# Side-chain swaps in a minibinder against a DinB-like protein

Target, a DinB-like domain-containing protein from Acidobacteriaceae: MPTYTQPTDPALLNPAALVADLRAEVERASLYFASLDEATASQPLAPGKWCTRLTVGHLIDSAGNNLQRVVRLSIDESLELPGYQQNEWVTVQRYDLRPWTEIHELWRALNLHLAHVIAQINPAHLTRIWHFNEGDVTLGFIVEDYIAHLRHHLNALPGYRA

Starting minibinder, 79 residues: MREKFEEYYEYVKENNPGLYIFMKMVRKVLEENGYDEITEEELREAIERLKRIFEEIQGDNPYMDEEDLEELIGYLFYD

Predicted structure:
């Protein structure tokens, strides 16, 4: 079987640039979210798909899970932790019952904190491994992928441009 | 195959930043297994595993959809 665990060599990562990208995206997305009313945020993006509120709920879950991964890999030489199930997590947390303003304000606050934590990563820790069911990835991968995943979801929102 | 892949890779880099991070992993697979030695079946299996990796990490398969996969395979193996 072919092997793969890291898209960018951790020694070539530029964490400061990634943090700057994340902060800029958070500012852009915050303005976009504030421009939407409850009705717009509650419209499914397509038949059978999440509305914007639930999409941002998933982005809160992504921020929370990745914050835990970054913090744990800053403390321990390696991490064994399962991934998460996006649909079940969004459903069980009842983001559908939370006002839109509260959802996107939580998302903003959590992401600003995550950006701060990423900025404090000791570069020597970027090669530490998270072991999960389907494979192994480095802390560097976690940071690089987080921003790409965030942009992926934001770019799917009506009228948003990254 | 390397030249075809690099052409597709540069296209994705400029036009689809999300897919681009997935394509970096595909590039790694090709580099480690040999551009001219990997079979279509082997590459498809590797890409399926990459999808499961991203699904477990972020809870969905955010980057390469089936259309993207067939486009890549067609370009690399059936131009």
């Amino acid at each position: 079987m072919p092997t793969y665990t890291q898209p960018t060599d951790p020694a070539l990562l530029n964490p400061a640039a990634l943090v700057a990208d994340l902060r800029a995206e958070v500012e852009r997305a915050s303005l976009y979210f504030a421009s939407l009313d409850e009705a717009t945020a509650s419209q499914p993006l397509a038949p059978g798909k999440w509305c914007t509120r639930l999409t941002v709920g998933h982005l809160i879950d992504s921020a929370g899970n990745n914050l835990q991964r970054v913090v744990r890999l800053s403390i321990d030489e390696s991490l064994e932790l399962p991934g998460y199930q996006q649909n079940e997590w969004v459903t069980v947390q009842r983001y559908d019952l939370r006002p839109w303003t509260e959802i996107h304000e939580l998302w903003r606050a959590l992401n600003l904190h995550l950006a701060h934590v990423i900025a404090q990563i000791n570069p020597a820790h970027l090669t530490r491994i998270w072991h999960f069911n389907e494979g192994d990835v480095t802390l560097g991968f976690i940071v690089e992928d987080y921003i790409a995943h965030l942009r992926h979801h934001l770019n799917a929102l009506p009228g948003y441009r990254a | 195959m390397r030249e075809k892949f690099e052409e597709y890779y540069e296209y994705v880099k400029e036009n689809n930043p999300g897919l681009y991070i997935f394509m970096k992993m595909v590039r790694k697979v090709l580099e480690e297994n040999g551009y001219d030695e990997i079979t279509e079946e082997e590459l498809r299996e590797a890409i399926e595993r990459l999808k499961r990796i991203f699904e477990e990490i972020q809870g969905d398969n955010p980057y390469m959809d089936e259309e993207d996969l067939e486009e890549l395979i067609g370009y690399l193996f059936y131009d």

The site spans the target's N-terminal segment (M1 to P7), a patch around F132 and E134, a loop bearing Y84 and Q86, and a helix running through F141, D145, H149 and H153. The binder meets it with helix 2, helix 3 and the loop that follows. All structures and changes in binding described here are computed, and none is measured. Each candidate is compared with the template, the best design up to that point. Swaps are always in the binder.

## Helix 2 and the loop after helix 3

M25K reduces predicted binding. In helix 2, M25 rests against the target's Y4, Q6, P7 and F141, whereas the lysine candidate cannot be placed reliably on the target. A charge probably fits poorly in this largely nonpolar pocket.

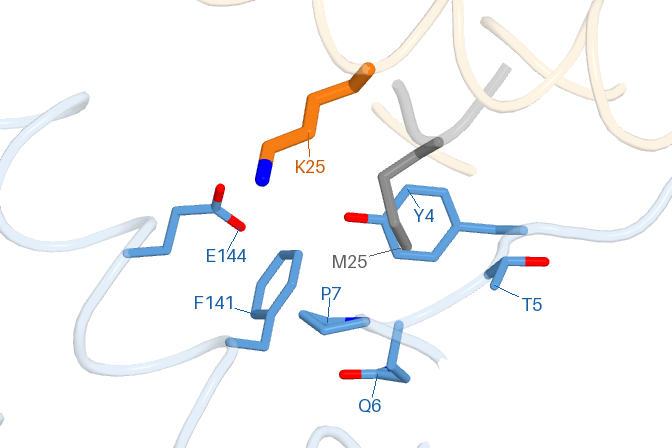
M25K near target Y4, Q6, P7 and F141, with the old side chain gray, the new one orange and target residues blue. Throughout, dashed lines are the polar contacts of just the one model drawn; the text goes by what most predictions agree on, which may be fewer bonds.

D60L is predicted to bind worse. The loop aspartate touches target Q86 and hydrogen-bonds to H153. Leucine keeps the Q86 contact but cannot make the bond, a loss that a new hydrogen bond from binder E56 to target N133 apparently does not offset.

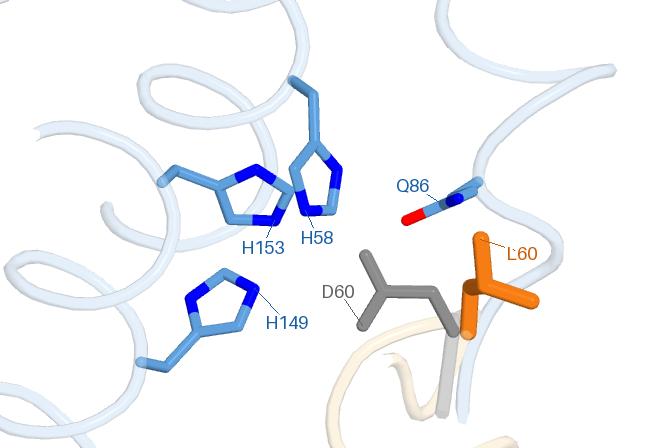
D60L with target H58, Q86, H149 and H153.

With K28Y, computed binding goes up. The helix 2 lysine only grazes target Q6, while tyrosine lies against Y4, Q6 and P7. Binder K24 and M25 give up their contacts with P7, but a broad ring probably covers this stretch better than a flexible chain does. This candidate becomes the template.

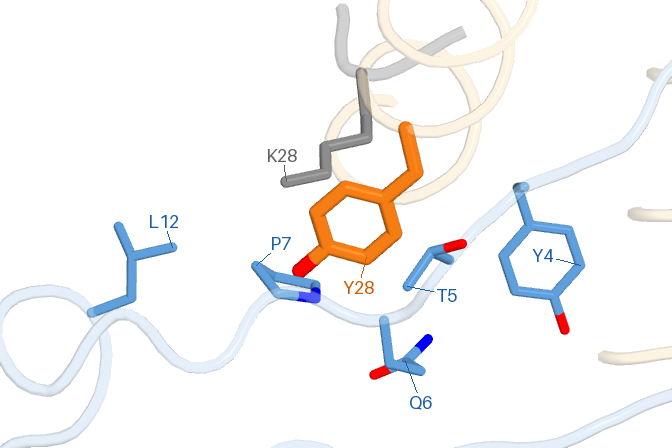
K28Y with target Y4, T5, Q6 and P7.

## The end of helix 3

E56A ranks far worse. The glutamate hydrogen-bonds to the target backbone at G83, N133 and E134, and to the N133 side chain. Alanine retains only contact with F132, and binder I57 loses its own hold on that ring. In this template, the polar network seems worth more than relief from the nearby negative charge of target E134.

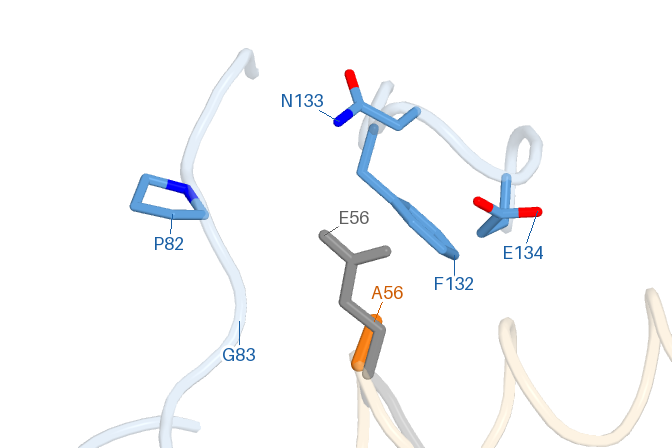
E56A with target G83, F132, N133 and E134.

Predicted binding falls sharply with G59I. Just past helix 3, the glycine backbone hydrogen-bonds to target Q86, and with isoleucine no dependable arrangement of the complex emerges. The turn may need backbone angles or clearance that a branched side chain does not allow.

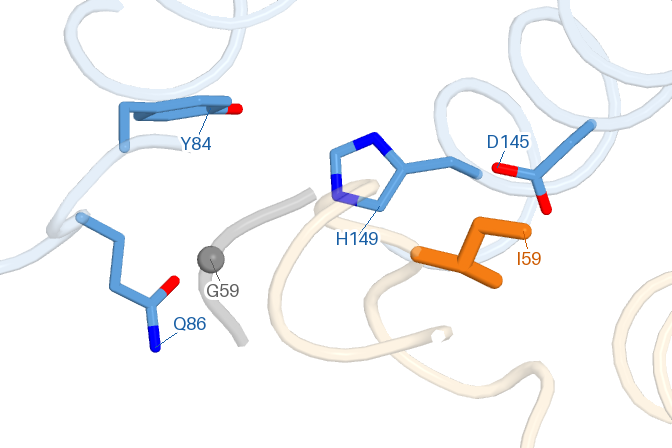
G59I, overlaid on the template's pose, with target Y84, Q86, D145 and H149.

## The target's N-terminal segment and its surroundings

I38F is predicted to destabilize the complex considerably. From the loop between helices 2 and 3, isoleucine touches target P2, but phenylalanine finds no consistent partner. Binder E32 also loses its contacts with target Y4 and T5, suggesting that the larger ring disturbs the seating of the whole segment.

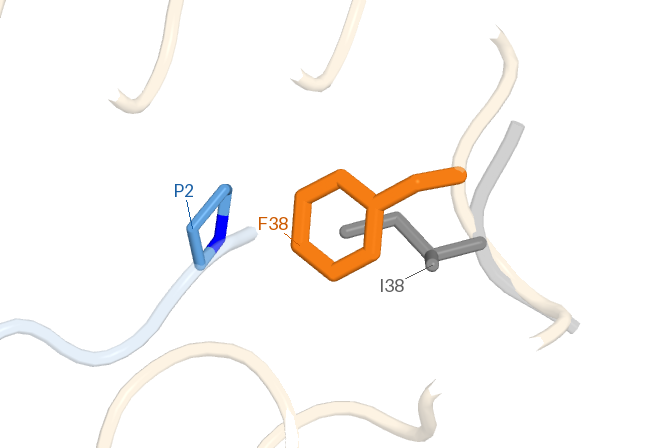
I38F with target P2.

V29D also ranks much worse. The helix 2 valine only brushes target P2, T3 and Y4, and aspartate makes no lasting contact. Binder Y28 comes away from P7, and E32 from T3. Valine may matter mainly as a nonpolar support for its neighbors, a role that suits a carboxylate poorly.

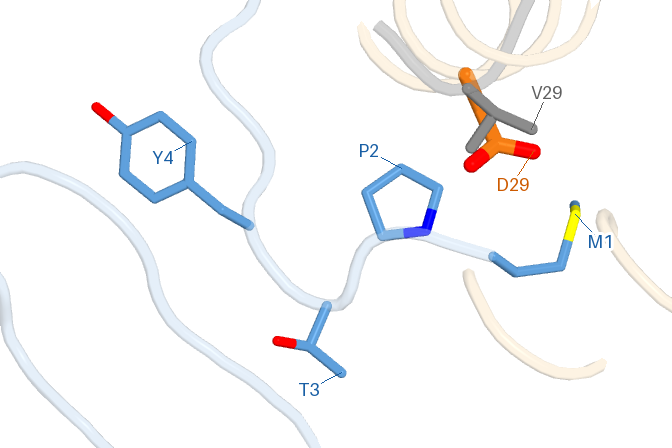
V29D with target P2, T3 and Y4.

For I21N, computed binding goes down steeply. Isoleucine in helix 2 lies against F141, E144 and D145 on the target helix. Asparagine hydrogen-bonds to D145 and touches A148, but it leaves F141, and binder E32 and N33 lose contacts with target T3. The new bond appears to be a poor exchange for hydrophobic packing.

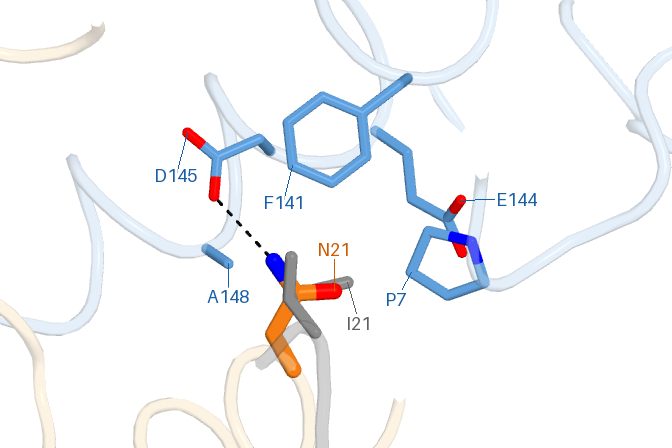
I21N with target F141, E144, D145 and A148.

Y28H reduces predicted binding. The tyrosine's contacts with target Y4, Q6 and P7 give way to a glancing touch on T5, and binder E32 loses its hydrogen bond to T5. The smaller, more polar ring seems unable to occupy the same surface.

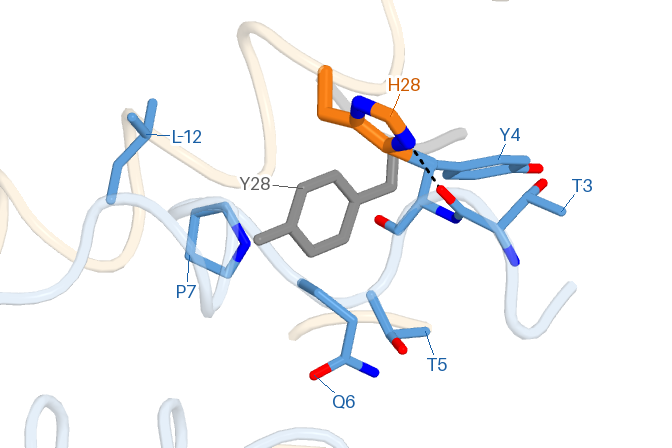
Y28H with target Y4, T5, Q6 and P7.

E42N leaves predicted binding essentially unchanged, and the template stays. Both residues touch target P2 from helix 3, so the charge seems unimportant here. The distant bond between binder G59 and target Q86 lapses without evident cost.

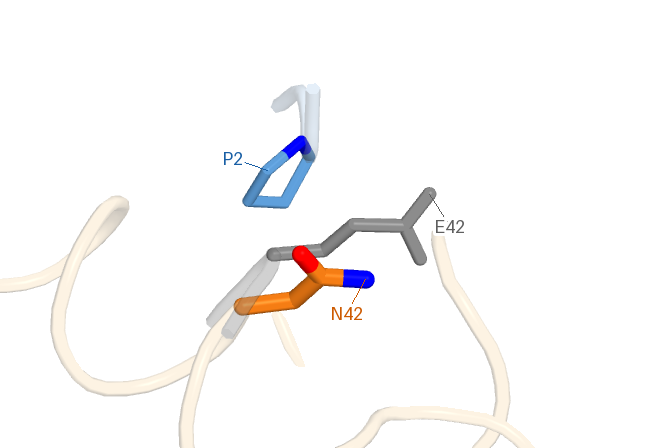
E42N with target P2.

Y28F is predicted to bind far worse. Like histidine, phenylalanine merely skims target T5, while binder M25 and E32 lose contact with Y4. Only the hydroxyl has been removed, so it may help position the ring. No hydrogen bond from it to the target appears, however, and the contacts do not explain why phenylalanine costs more than histidine.

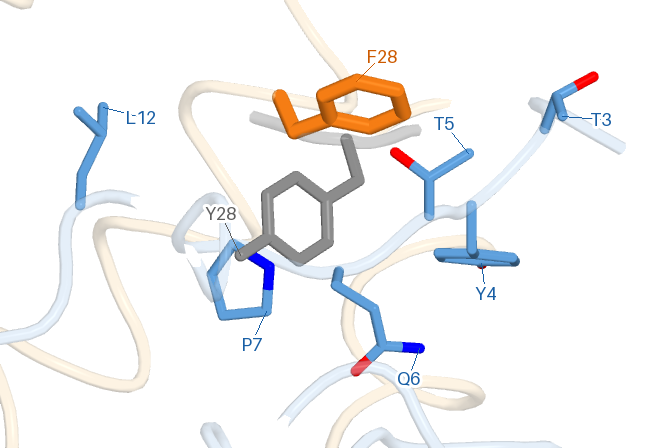
Y28F with target Y4, T5, Q6 and P7.

R49E ranks worse. In helix 3, arginine hydrogen-bonds to the backbone of target E134, whereas glutamate touches P2 instead. It cannot donate that bond, and its negative charge is probably unwelcome near E134.

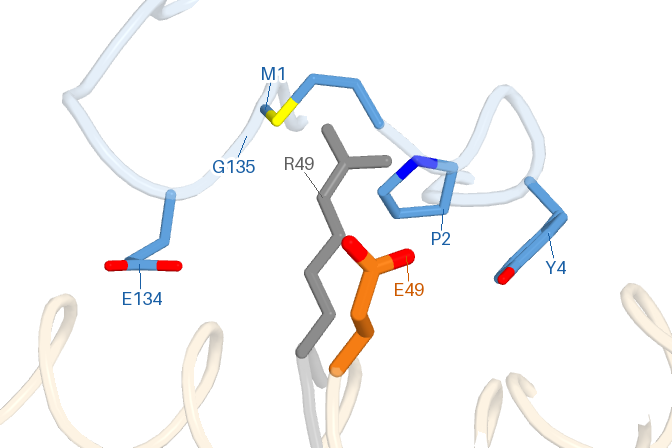
R49E with target P2, E134 and G135.

## Around the target's histidines

Q58D improves predicted binding. At the end of helix 3, glutamine hydrogen-bonds to target S62, N66 and D145. Aspartate gives up those bonds, keeps the backbone bond to Y84 and the contact with H149, and sits near the like-charged D145. These contacts do not account for the gain. The swap is carried into the template.

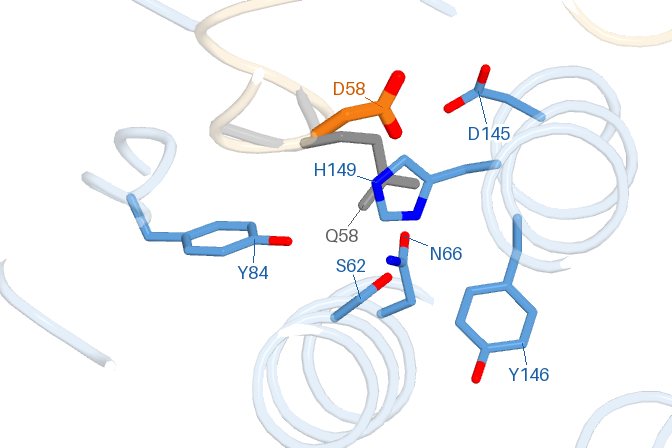
Q58D with target S62, N66, Y84, D145 and H149.

E31D+E56A+D60H is predicted to stabilize the complex further and becomes the template. Position 31 has no regular contact with the target in either form. A56 loses the glutamate's hydrogen bonds and its likely repulsion from target E134, still touches F132, and bonds to R69 through its backbone. H60 preserves the aspartate's bonds to target H149 and H153 and its contact with Q86, but loses H58. Binder P62 takes over the packing against H149 and H152 from Y63.

No single swap can be credited. E56A was very costly alone in an earlier template, so its effect may depend on the neighboring residues 58 and 60, or the other swaps may outweigh it.

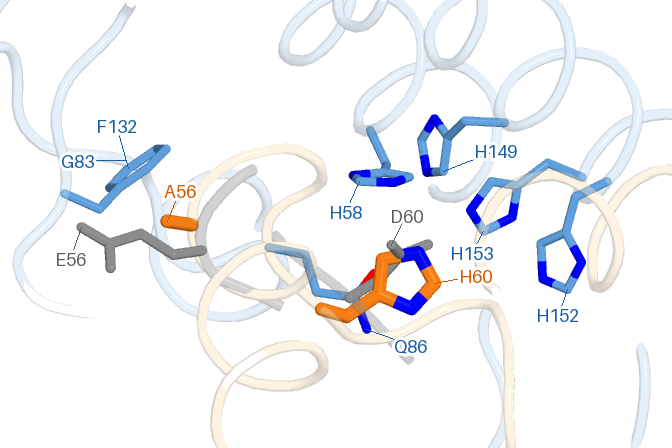
E56A and D60H with target H58, Q86, F132, H149 and H153.

A56G ranks about the same, so alanine is retained. Glycine loses the contact with target F132 but keeps the backbone bond to R69, suggesting that the methyl group contributes little in this template.

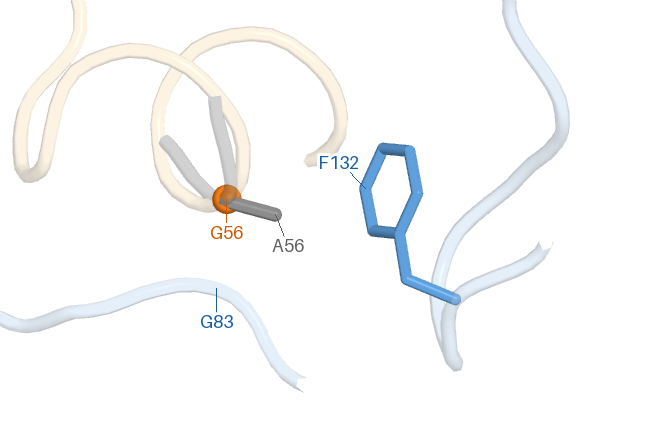
A56G with target G83 and F132.

## Along helix 3 and into the loop

L50P greatly reduces predicted binding. Both residues make only marginal contact with target Y4, although binder E42 loses P2. The likelier cause lies within the binder, since proline in mid-helix removes a backbone hydrogen bond and tends to introduce a kink.

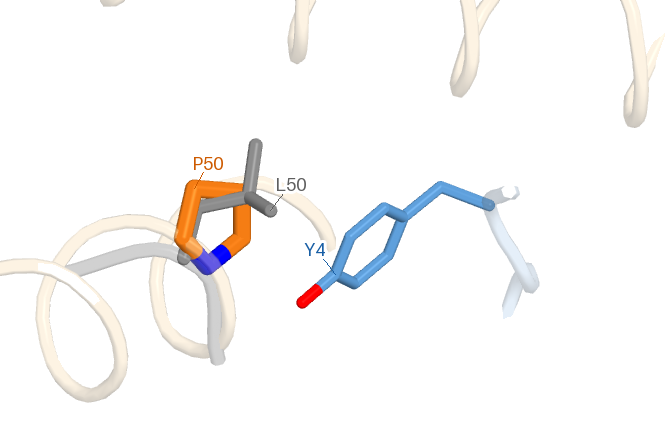
L50P with target Y4.

With P62Y, computed binding drops markedly. The loop proline sits against target H149 and H152, while tyrosine shifts to H152 and H153. Binder D58 gains hydrogen bonds to target S62, N66 and Y84, but G59 loses its bond to Q86 and H60 its bonds to H149 and H153. The compact, rigid proline probably holds the loop in shape.

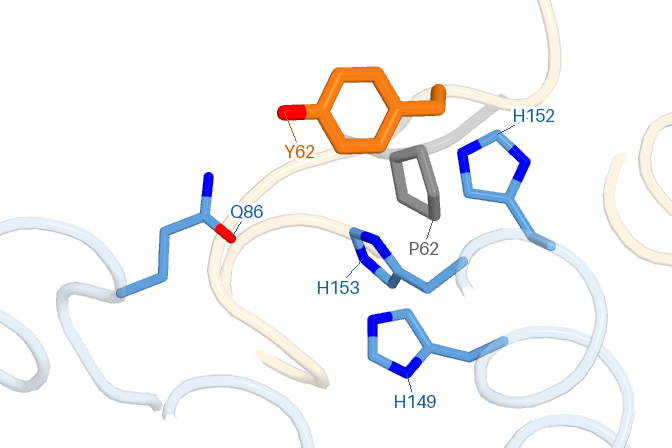
P62Y with target Q86, H149, H152 and H153.

R49Y is predicted to bind much worse. Tyrosine keeps the arginine's contact with target M1 and adds G135, but loses the hydrogen bond to the E134 backbone. Glutamate also lost this bond, which points to a need for arginine's long, positively charged donor.

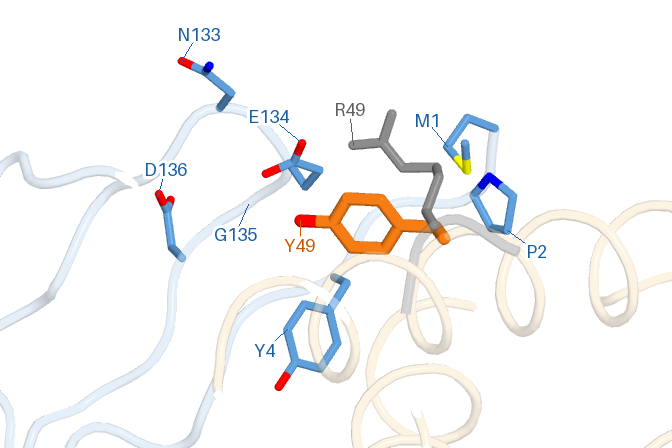
R49Y with target M1, E134 and G135.

## The interface as a whole

The best design is K28Y+E31D+E56A+Q58D+D60H. It is predicted to bind far better than the starting design, with a confidently modelled interface.

Final sequence: MREKFEEYYEYVKENNPGLYIFMKMVRYVLDENGYDEITEEELREAIERLKRIFEAIDGHNPYMDEEDLEELIGYLFYD

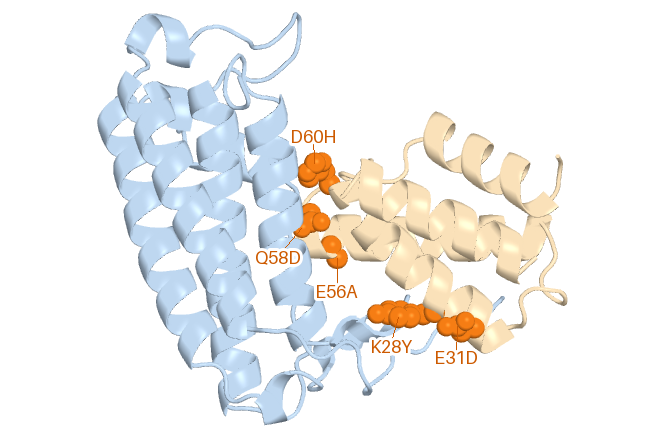
The final complex, with the target pale blue, the binder pale orange and side chains that differ from the start as orange spheres.

The predictions favor a nonpolar face on binder helix 2, with I21 and M25 against target F141, and M25 and V29 against Y4. Position 28 does best with tyrosine along target Y4, Q6 and P7, and even phenylalanine is no substitute. Isoleucine is preferred to an aromatic ring at 38, beside target P2, and arginine is preferred at 49, where it reaches the backbone of E134.

Near the target's histidines, the predictions favor aspartate over glutamine at binder position 58, glycine at 59, proline at 62, and a hydrogen-bonding side chain such as histidine or aspartate at 60. Position 42 accepts asparagine, while a small residue at 56 fares well only in the design that also carries D31, D58 and H60. The changes they disfavor are polar or charged residues at 21, 25 and 29, proline within helix 3, leucine at 60, and bulk at 59 or 62.